# Editing a helical minibinder against Host factor-I protein

Target, Host factor-I protein: MKYMHMFFDSILMYLEHYEMPCTFVLSNGKPLKGKVVGRDKYMIYVETEEKQHFLFKSNVMDVIPNEKIDLKTAKESVKNHLSKKTRSGI

Starting binder, 85 residues: SLAEEIRRLIREVAREARRDPEAREMLRELAEIFREAREALRELRALEPRSEREAEEQARGIDFAQFISSMVRHNLRELLAELQN

Computed backbone of the complex, before any changes:
């Protein structure tokens, strides 16, 4: 898959936007718990309570969000809101 | 604006992906997601919330649709860069 890296970036964008705590499994197998506070082409900026970390994307073997990620479309969000309005008579 | 930039990127990717079926499929998916996000934004912004709970749900929906649009822009930029390399 020529474009597989684009999915990984989308996950990082989600984690950054919602400030979701996650665990990064590094290439040496060690876990790093924190949240994404930034990124660029080659690196992920991770913040813990005490430190900032700058991880090369190539050194990250796994990213484990604390919560299930749902990349549902904006249309589903509208449908849910409209359904509540119709049901409650609002 | 973000929407104008995305429309420009769609046109550019479409031009560059003429002979790349995988890129064309990705473009199709990204464009559909963008259209849905735009439709959702229009509908959400037209609602008049009747409670604090409804206002919070509207705000979360608007924020999510805007996030989706930003994600589409990013993926289009990356796809364009890959096609031009």
């Amino acid at each position: 898959m020529k474009y597989m890296h684009m999915f990984f970036d989308s996950i990082l964008m989600y984690l950054e936007h919602y400030e979701m705590p996650c665990t990064f499994v590094l290439s040496n197998g060690k876990p790093l718990k924190g949240k994404v506070v930034g990124r660029d082409k080659y690196m992920i900026y991770v913040e813990t309570e005490e430190k900032q970390h700058f991880l090369f994307k190539s050194n990250v073997m796994d990213v484990i969000p604390n919560e299930k990620i749902d990349l549902k479309t904006a249309k589903e969000s509208v449908k849910n809101h409209l359904s509540k309005k119709t049901r409650s008579g609002i | 604006s973000l929407a104008e930039e995305i429309r420009r990127l769609i046109r550019e990717v479409a031009r560059e992906a003429r002979r790349d079926p995988e890129a064309r499929e990705m473009l199709r998916e990204l464009a559909e997601i963008f259209r849905e996000a735009r439709e959702a934004l229009r509908e959400l912004r037209a609602l008049e919330p009747r409670s604090e709970r409804e206002a919070e749900e509207q705000a979360r929906g608007i924020d999510f649709a805007q996030f989706i649009s930003s994600m589409v822009r990013h993926n289009l930029r990356e796809l364009l860069a890959e096609l031009q390399n």

The site has two main parts. Near the target's N-terminus, Tyr3, Met6, Met13 and Tyr14 offer nonpolar surface among the polar His5, Asp9, Ser10 and His17. Toward its C-terminus, a helical stretch presents Leu71, Ala74, Val78 and Leu82, flanked by Lys75, His81 and Lys85. The binder meets both parts chiefly with its second and third helices.

None of these binders has been made or assayed; structures and binding effects alike are predictions. Each trial edits the incumbent, the best design so far. Residues belong to the binder unless identified as the target's.

## Trial 1: I33Q and R53E

I33Q with R53E is predicted to be favorable for binding, and the variant becomes the incumbent. In helix 2, Gln33 grazes target Leu71, whereas isoleucine had no steady partner. Position 53, in helix 3, has none before or after. Elsewhere, Leu44 gains target Leu82 and His74 loses its hydrogen bond to target Asp9. These shifts do not clearly explain the gain.

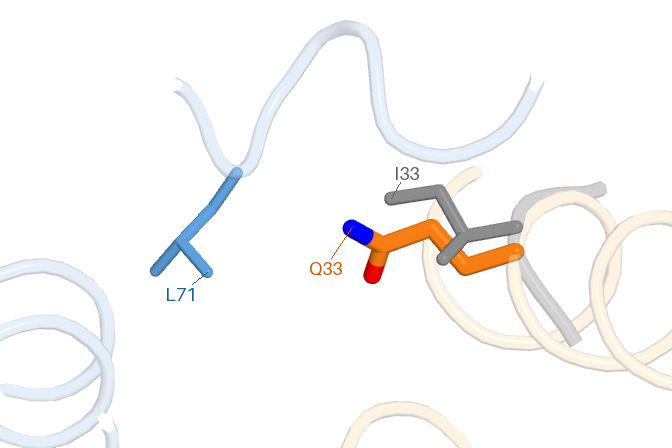
I33Q beside target Leu71, with the old side chain gray, the new one orange and the target blue. Dashes in these pictures mark polar contacts in a single prediction; the text goes by what most predictions agree on, which may be fewer bonds.

## Trial 2: E22Q, D63L and H74E

With E22Q, D63L and H74E in place, the binder is predicted to bind far more loosely, and the incumbent stays. No reliable bound structure emerges, so only the old contacts offer clues. Glu22 lay against target Met1, Lys2 and Tyr3, Asp63 hydrogen-bonded to target His17, and His74 covered target Met13. A leucine side chain cannot supply that hydrogen bond, which may be part of the cost.

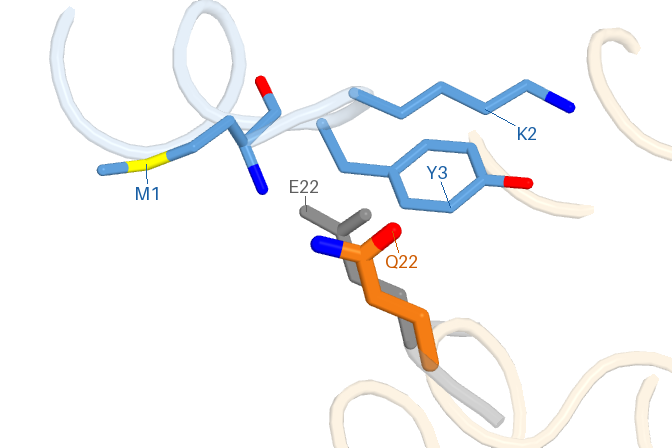
E22Q laid onto the earlier design's pose, with target Met1, Lys2 and Tyr3.

## Trial 3: E36W, R60S and G61N

In the calculations, E36W, R60S and G61N strengthen binding greatly, and all are carried forward. Glu36, in helix 2, only brushed target Lys75; tryptophan rests against target Lys75 and Val78. A broad indole ring suits both a valine and the hydrocarbon stem of a lysine. In helix 3, Asn61 packs against target Val78, which glycine scarcely reached, while position 60 remains without a partner. Glu54 also gains a salt bridge to target Lys85, and Glu57 a hydrogen bond to target His81. Fuller coverage of this target helix probably explains the gain, though the edits cannot be credited separately.

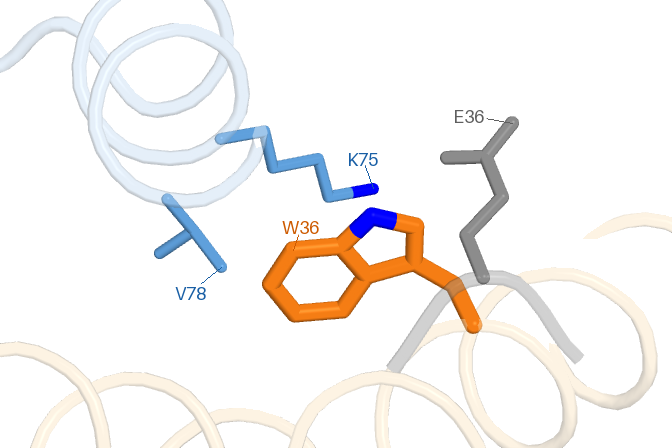
E36W with target Lys75 and Val78.

## Trial 4: R19G, Q58I and N61A

For R19G, Q58I and N61A, the predicted result is a loss in binding relative to the incumbent, which stands. Ile58 meets target His81 more fully than glutamine did, but the short Ala61 nearly lets go of target Val78, and Glu54 loses its salt bridge to target Lys85. Loop position 19 has no steady contact either way, although glycine may loosen the backbone. The new packing apparently fails to cover these costs.

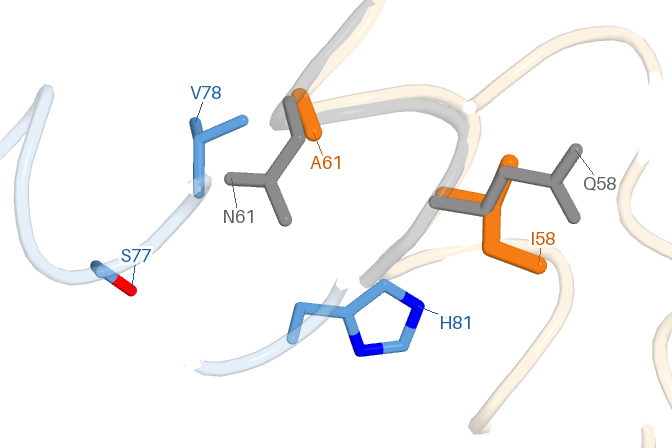
N61A and Q58I with target Ser77, Val78 and His81.

## Trial 5: A23I, E43S and F67L

The combination of A23I, E43S and F67L is predicted to be strongly unfavorable for binding and is dropped. The variant cannot be placed with confidence. In helix 2, Ala23 sat against target Tyr3 and Glu43 against target Leu82; in helix 3, Phe67 spanned target Met13, Tyr14 and His17. Crowding at 23, shorter reach at 43 or loss of the flat ring at 67 could each contribute.

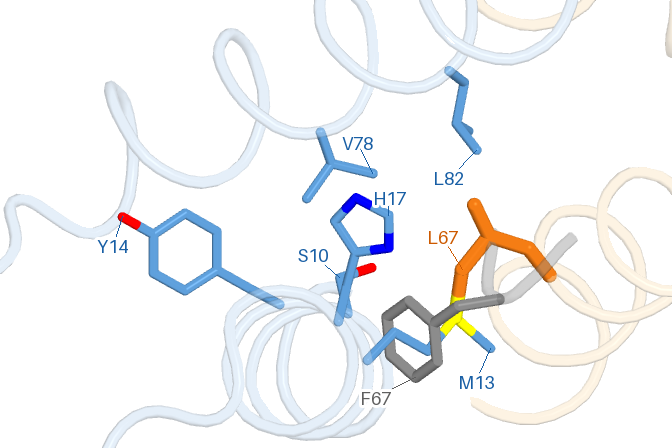
F67L with target Ser10, Met13, Tyr14, His17, Val78 and Leu82.

## Trial 6: E22A, E57V and F67Y

Once it carries E22A, E57V and F67Y, the binder is expected to hold the target much more loosely, so the incumbent remains. The bound arrangement is uncertain. Alanine and valine side chains cannot reproduce the hydrogen bonds from Glu22 to the backbone of target Lys2 and from Glu57 to target His81. Tyr67 keeps the ring but adds a hydroxyl, which may be costly to bury.

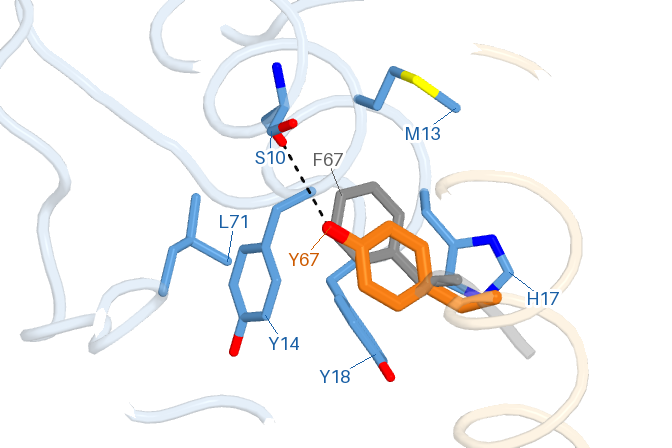
F67Y with target Ser10, Met13, Tyr14, His17, Tyr18 and Leu71.

## Trial 7: E22I, M71Y and E78F

E22I, M71Y and E78F are computed to weaken binding and are not kept. Ile22 retains target Tyr3 but gives up target Met1 and Lys2, including the backbone hydrogen bond. In helix 3, Tyr71 meets target Ser10 as methionine did. Phe78 covers target His5 and Met6, where glutamate only skimmed the latter, while Glu82 loses target His5. The added rings may redistribute packing more than improve it.

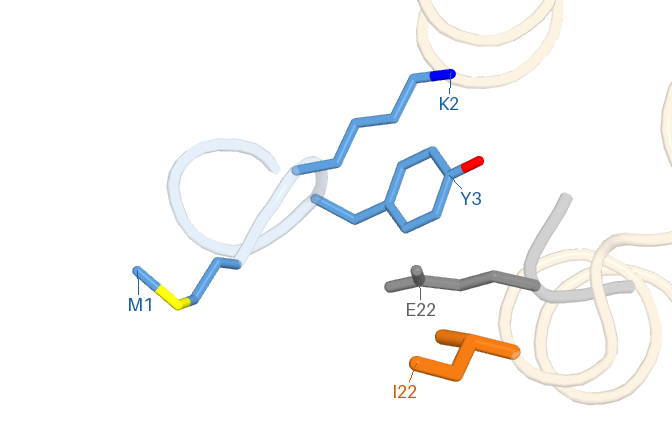
E22I with target Met1, Lys2 and Tyr3.

## Trial 8: L47I, H74R and E78D

For L47I, H74R and E78D, predicted binding is about level with the incumbent, which is retained. In the loop between helices 2 and 3, Ile47 keeps target Lys85 but loses target Leu82. Arg74 still covers target Met13, but lacks histidine's hydrogen bond to target Asp9 and approaches the positive target Arg39. Asp78 lies near the negative target Asp9. The contacts do not explain why these like-charge pairings cost so little, though Leu44 does gain target His81.

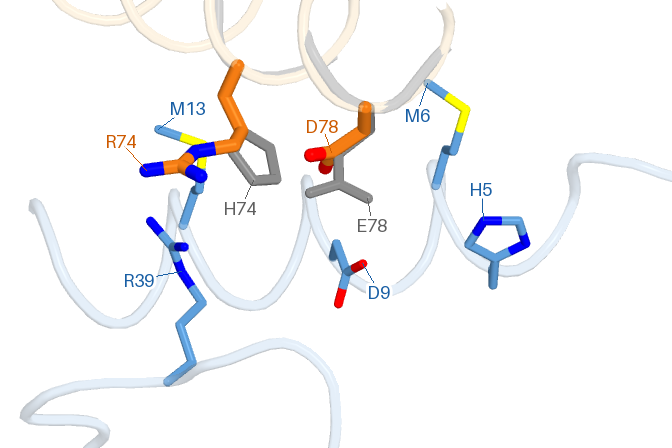
H74R and E78D with target His5, Met6, Asp9, Met13 and Arg39.

## Trial 9: S51T and F67V

S51T with F67V is predicted to be unfavorable for binding, and both are set aside. Loop position 51 has no steady partner in either form. Val67 keeps target His17 and picks up target Tyr18, but releases target Met13 and Tyr14. Although Met71 now reaches target Tyr14, the likeliest cause is that a small, branched side chain cannot cover the surface that the phenyl ring did.

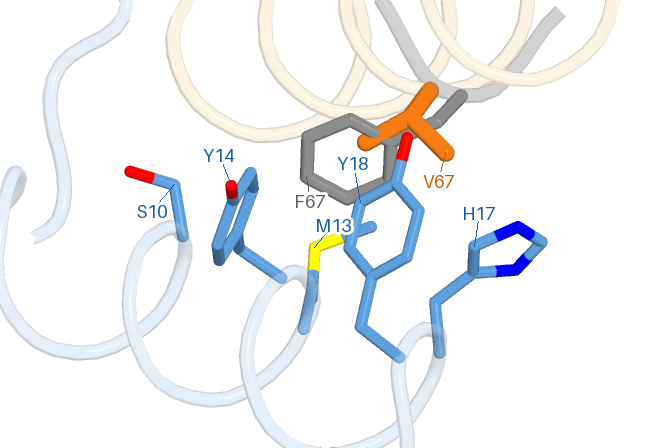
F67V with target Ser10, Met13, Tyr14, His17 and Tyr18.

## Trial 10: E43N, L47Q and E78P

With E43N, L47Q and E78P, the binder is predicted to bind far more weakly, leaving the incumbent unchanged. No dependable complex is obtained. Glu43 and Leu47 both lay against target Leu82, which a shorter asparagine and a polar glutamine may cover poorly. Glu78 had little contact to lose, but proline lacks a backbone amide hydrogen and could distort helix 3.

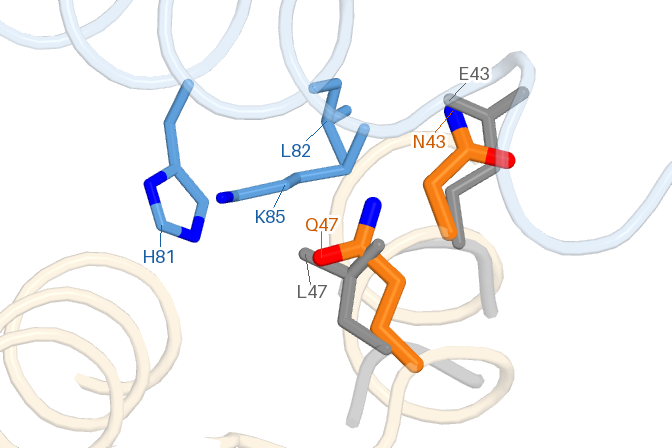
L47Q and E43N laid onto the earlier design's pose, with target His81, Leu82 and Lys85.

## Trial 11: W36D, F64V and F67Y

In the calculations, W36D, F64V and F67Y weaken binding severely and are discarded. The variant's placement is unresolved. Trp36 covered target Lys75 and Val78, while Phe64, in helix 3, covered target Leu71, Ala74 and Lys75. Shrinking both plausibly strips much of the nonpolar surface facing that target helix. The effect of Tyr67 again cannot be separated.

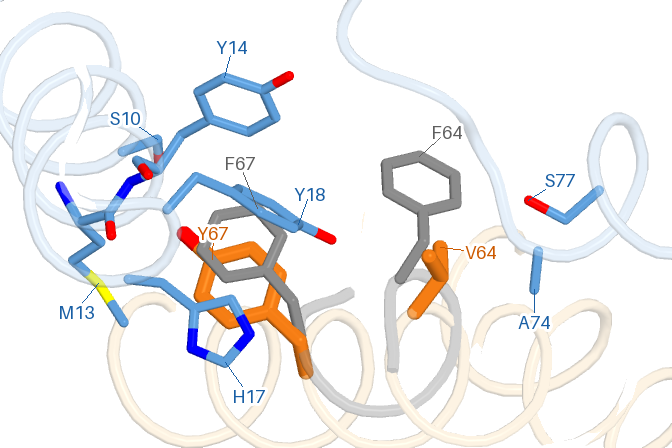
F67Y and F64V with target Ser10, Met13, Tyr14, His17, Tyr18, Ala74 and Ser77.

## Trial 12: N61H, M71L and E82I

For N61H, M71L and E82I, the predicted result is a gain in binding, and the variant becomes the incumbent. Each of these helix 3 edits broadens a contact. His61 keeps target Val78 and adds target Ser77 and His81. Binder Leu71 keeps target Ser10 and adds target Met13. Ile82 keeps target Tyr3 and His5 and adds target Lys2 and Met6, whose hydrocarbon portions suit an aliphatic neighbor.

Glu78 gains a hydrogen bond to target His5 while nearing the like-charged target Asp9, and Glu22 and Ala23 lose contacts at the target's N-terminus. The wider packing presumably outweighs these costs, but no single edit is isolated.

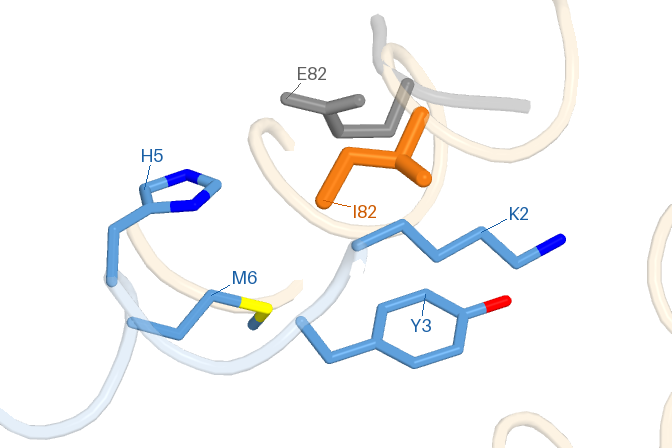
E82I with target Lys2, Tyr3, His5 and Met6.

## Trial 13: L44D, L47I and D63E

The set L44D, L47I and D63E is predicted to be highly unfavorable for binding and is rejected. No trustworthy bound geometry is found. Leu44, in helix 2, rested on target Val78 and Leu82, where aspartate would bring charge against nonpolar surface. Lengthening Asp63 may also upset its hydrogen bond to target His17. L47I is less suspect, having appeared in the roughly neutral trial 8.

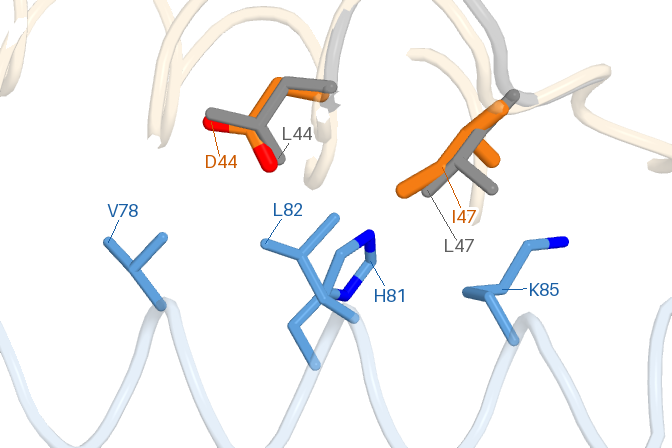
L47I and L44D laid onto the earlier design's pose, with target Val78, His81, Leu82 and Lys85.

## Trial 14: W36E, E48R and I82E

Given W36E, E48R and I82E, the binder is expected to bind much more loosely, and the incumbent holds. Glu36 forms a salt bridge with target Lys75 but leaves target Val78, and Phe64 loses target Leu71 and Lys75. Glu82 hydrogen-bonds to target His5 but releases target Lys2 and Met6. Loop position 48 makes no steady contact either way. The new polar bonds appear to be a poor exchange for the lost packing.

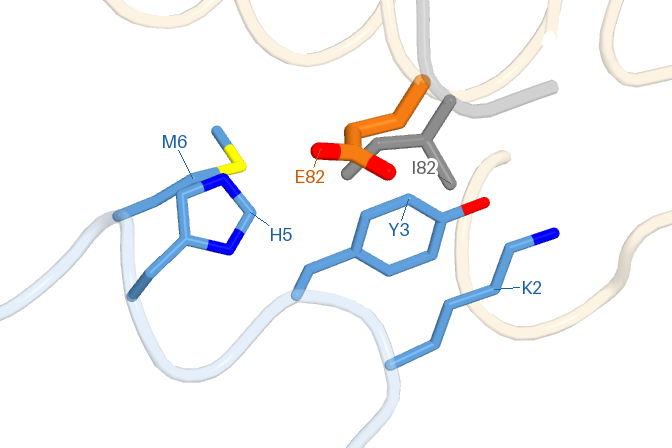
I82E with target Lys2, Tyr3, His5 and Met6.

## Trial 15: W36E and H61A

W36E and H61A are computed to weaken binding greatly, and neither is kept. Glu36 touches only target Lys75, while Ala61 loses histidine's hold on target Ser77, Val78 and His81. Glu57 also loses its hydrogen bond, and Phe64 part of its packing. Ala40 now meets target Val78, but seemingly cannot stand in for the missing rings.

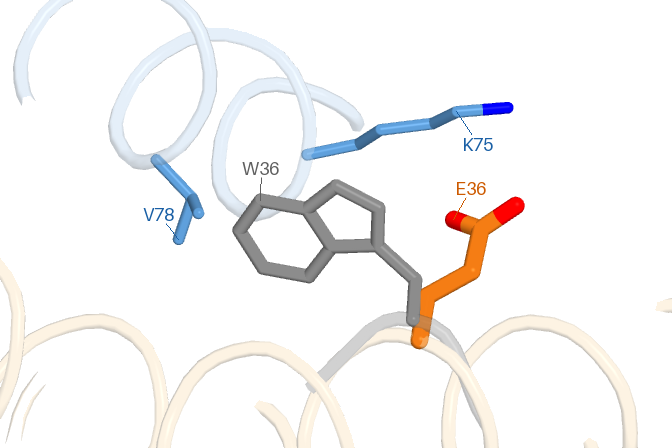
W36E with target Lys75 and Val78.

## Trial 16: W36E and I82E

For W36E with I82E, the predicted result is a large loss in binding, and the incumbent stays. Position 36 again gives up target Val78, and position 82 trades target Lys2 and Met6 for a hydrogen bond to target His5. Compared with trial 14, this shows that the two glutamates suffice for a large predicted loss without E48R, though their individual shares remain unknown.

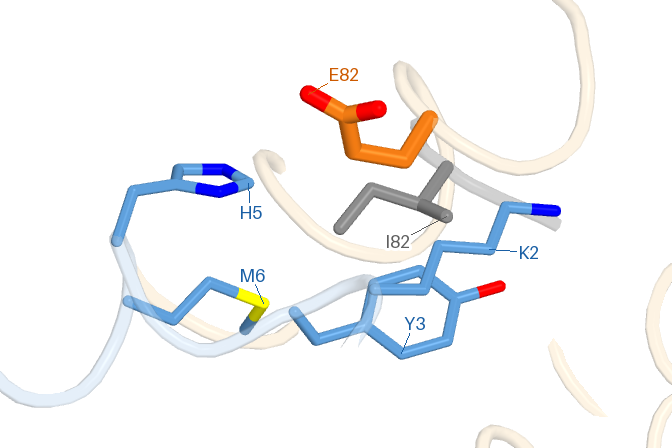
I82E with target Lys2, Tyr3, His5 and Met6.

## Trial 17: E48D, E54Q and D63L

Together, E48D, E54Q and D63L are predicted to be very unfavorable for binding and are not adopted. How the variant would sit is unclear. Glu48 had no steady partner, but neutral Gln54 cannot preserve the salt bridge to target Lys85, nor Leu63 the hydrogen bond to target His17. These polar links may help align helix 3.

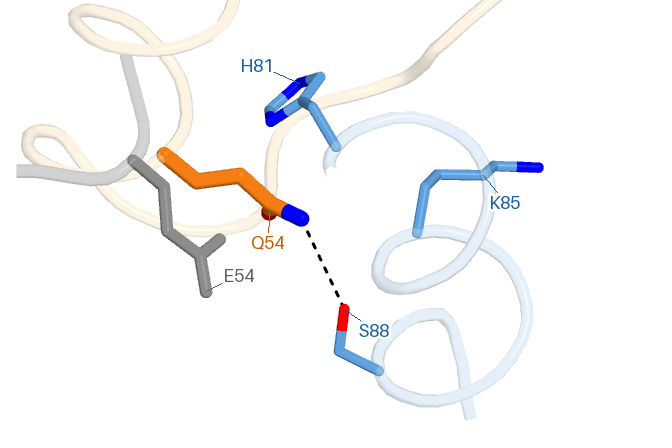
E54Q with target His81, Lys85 and Ser88.

## The resulting design

The best design is that of trial 12, predicted to bind far better than the start, with a confidently modelled interface. It carries I33Q, E36W, R53E, R60S, G61H (by way of asparagine), M71L and E82I.

Final binder: SLAEEIRRLIREVAREARRDPEAREMLRELAEQFRWAREALRELRALEPRSEEEAEEQASHIDFAQFISSLVRHNLRELLAILQN

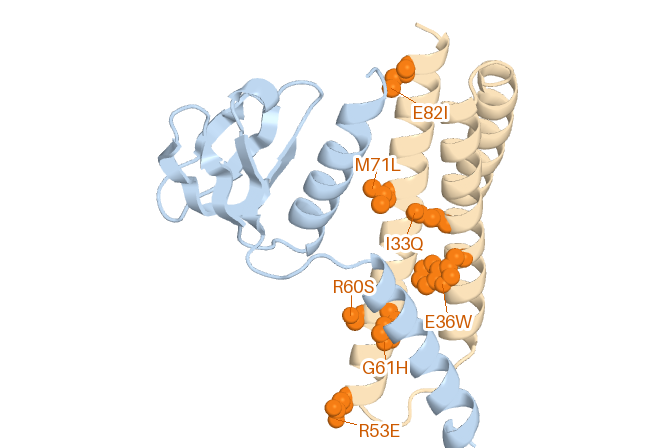
The final complex, target pale blue and binder pale orange, with side chains that differ from the start as orange spheres.

## What the target wants from a binder

Along the target's C-terminal helical stretch, the predictions favor broad packing around its Val78: tryptophan at binder position 36, leucine at 44 and histidine at 61, with Phe64 on the adjoining surface. On the N-terminal part, they favor phenylalanine at 67 against target Met13, Tyr14 and His17, with aliphatic side chains at 71 and 82.

The favored designs also keep polar links from Glu54 to target Lys85, Glu57 to target His81 and Asp63 to target His17. Every variant that replaces Trp36, Asp63 or Phe67 is predicted to bind less well, although each also carries other edits.

With that same caution, the predictions argue against acidic residues at 36, 44 and 82, alanine at 61, smaller side chains at 64 and 67, tyrosine at 67 and proline within helix 3. They favor keeping broad nonpolar packing over trading it for a new salt bridge or hydrogen bond.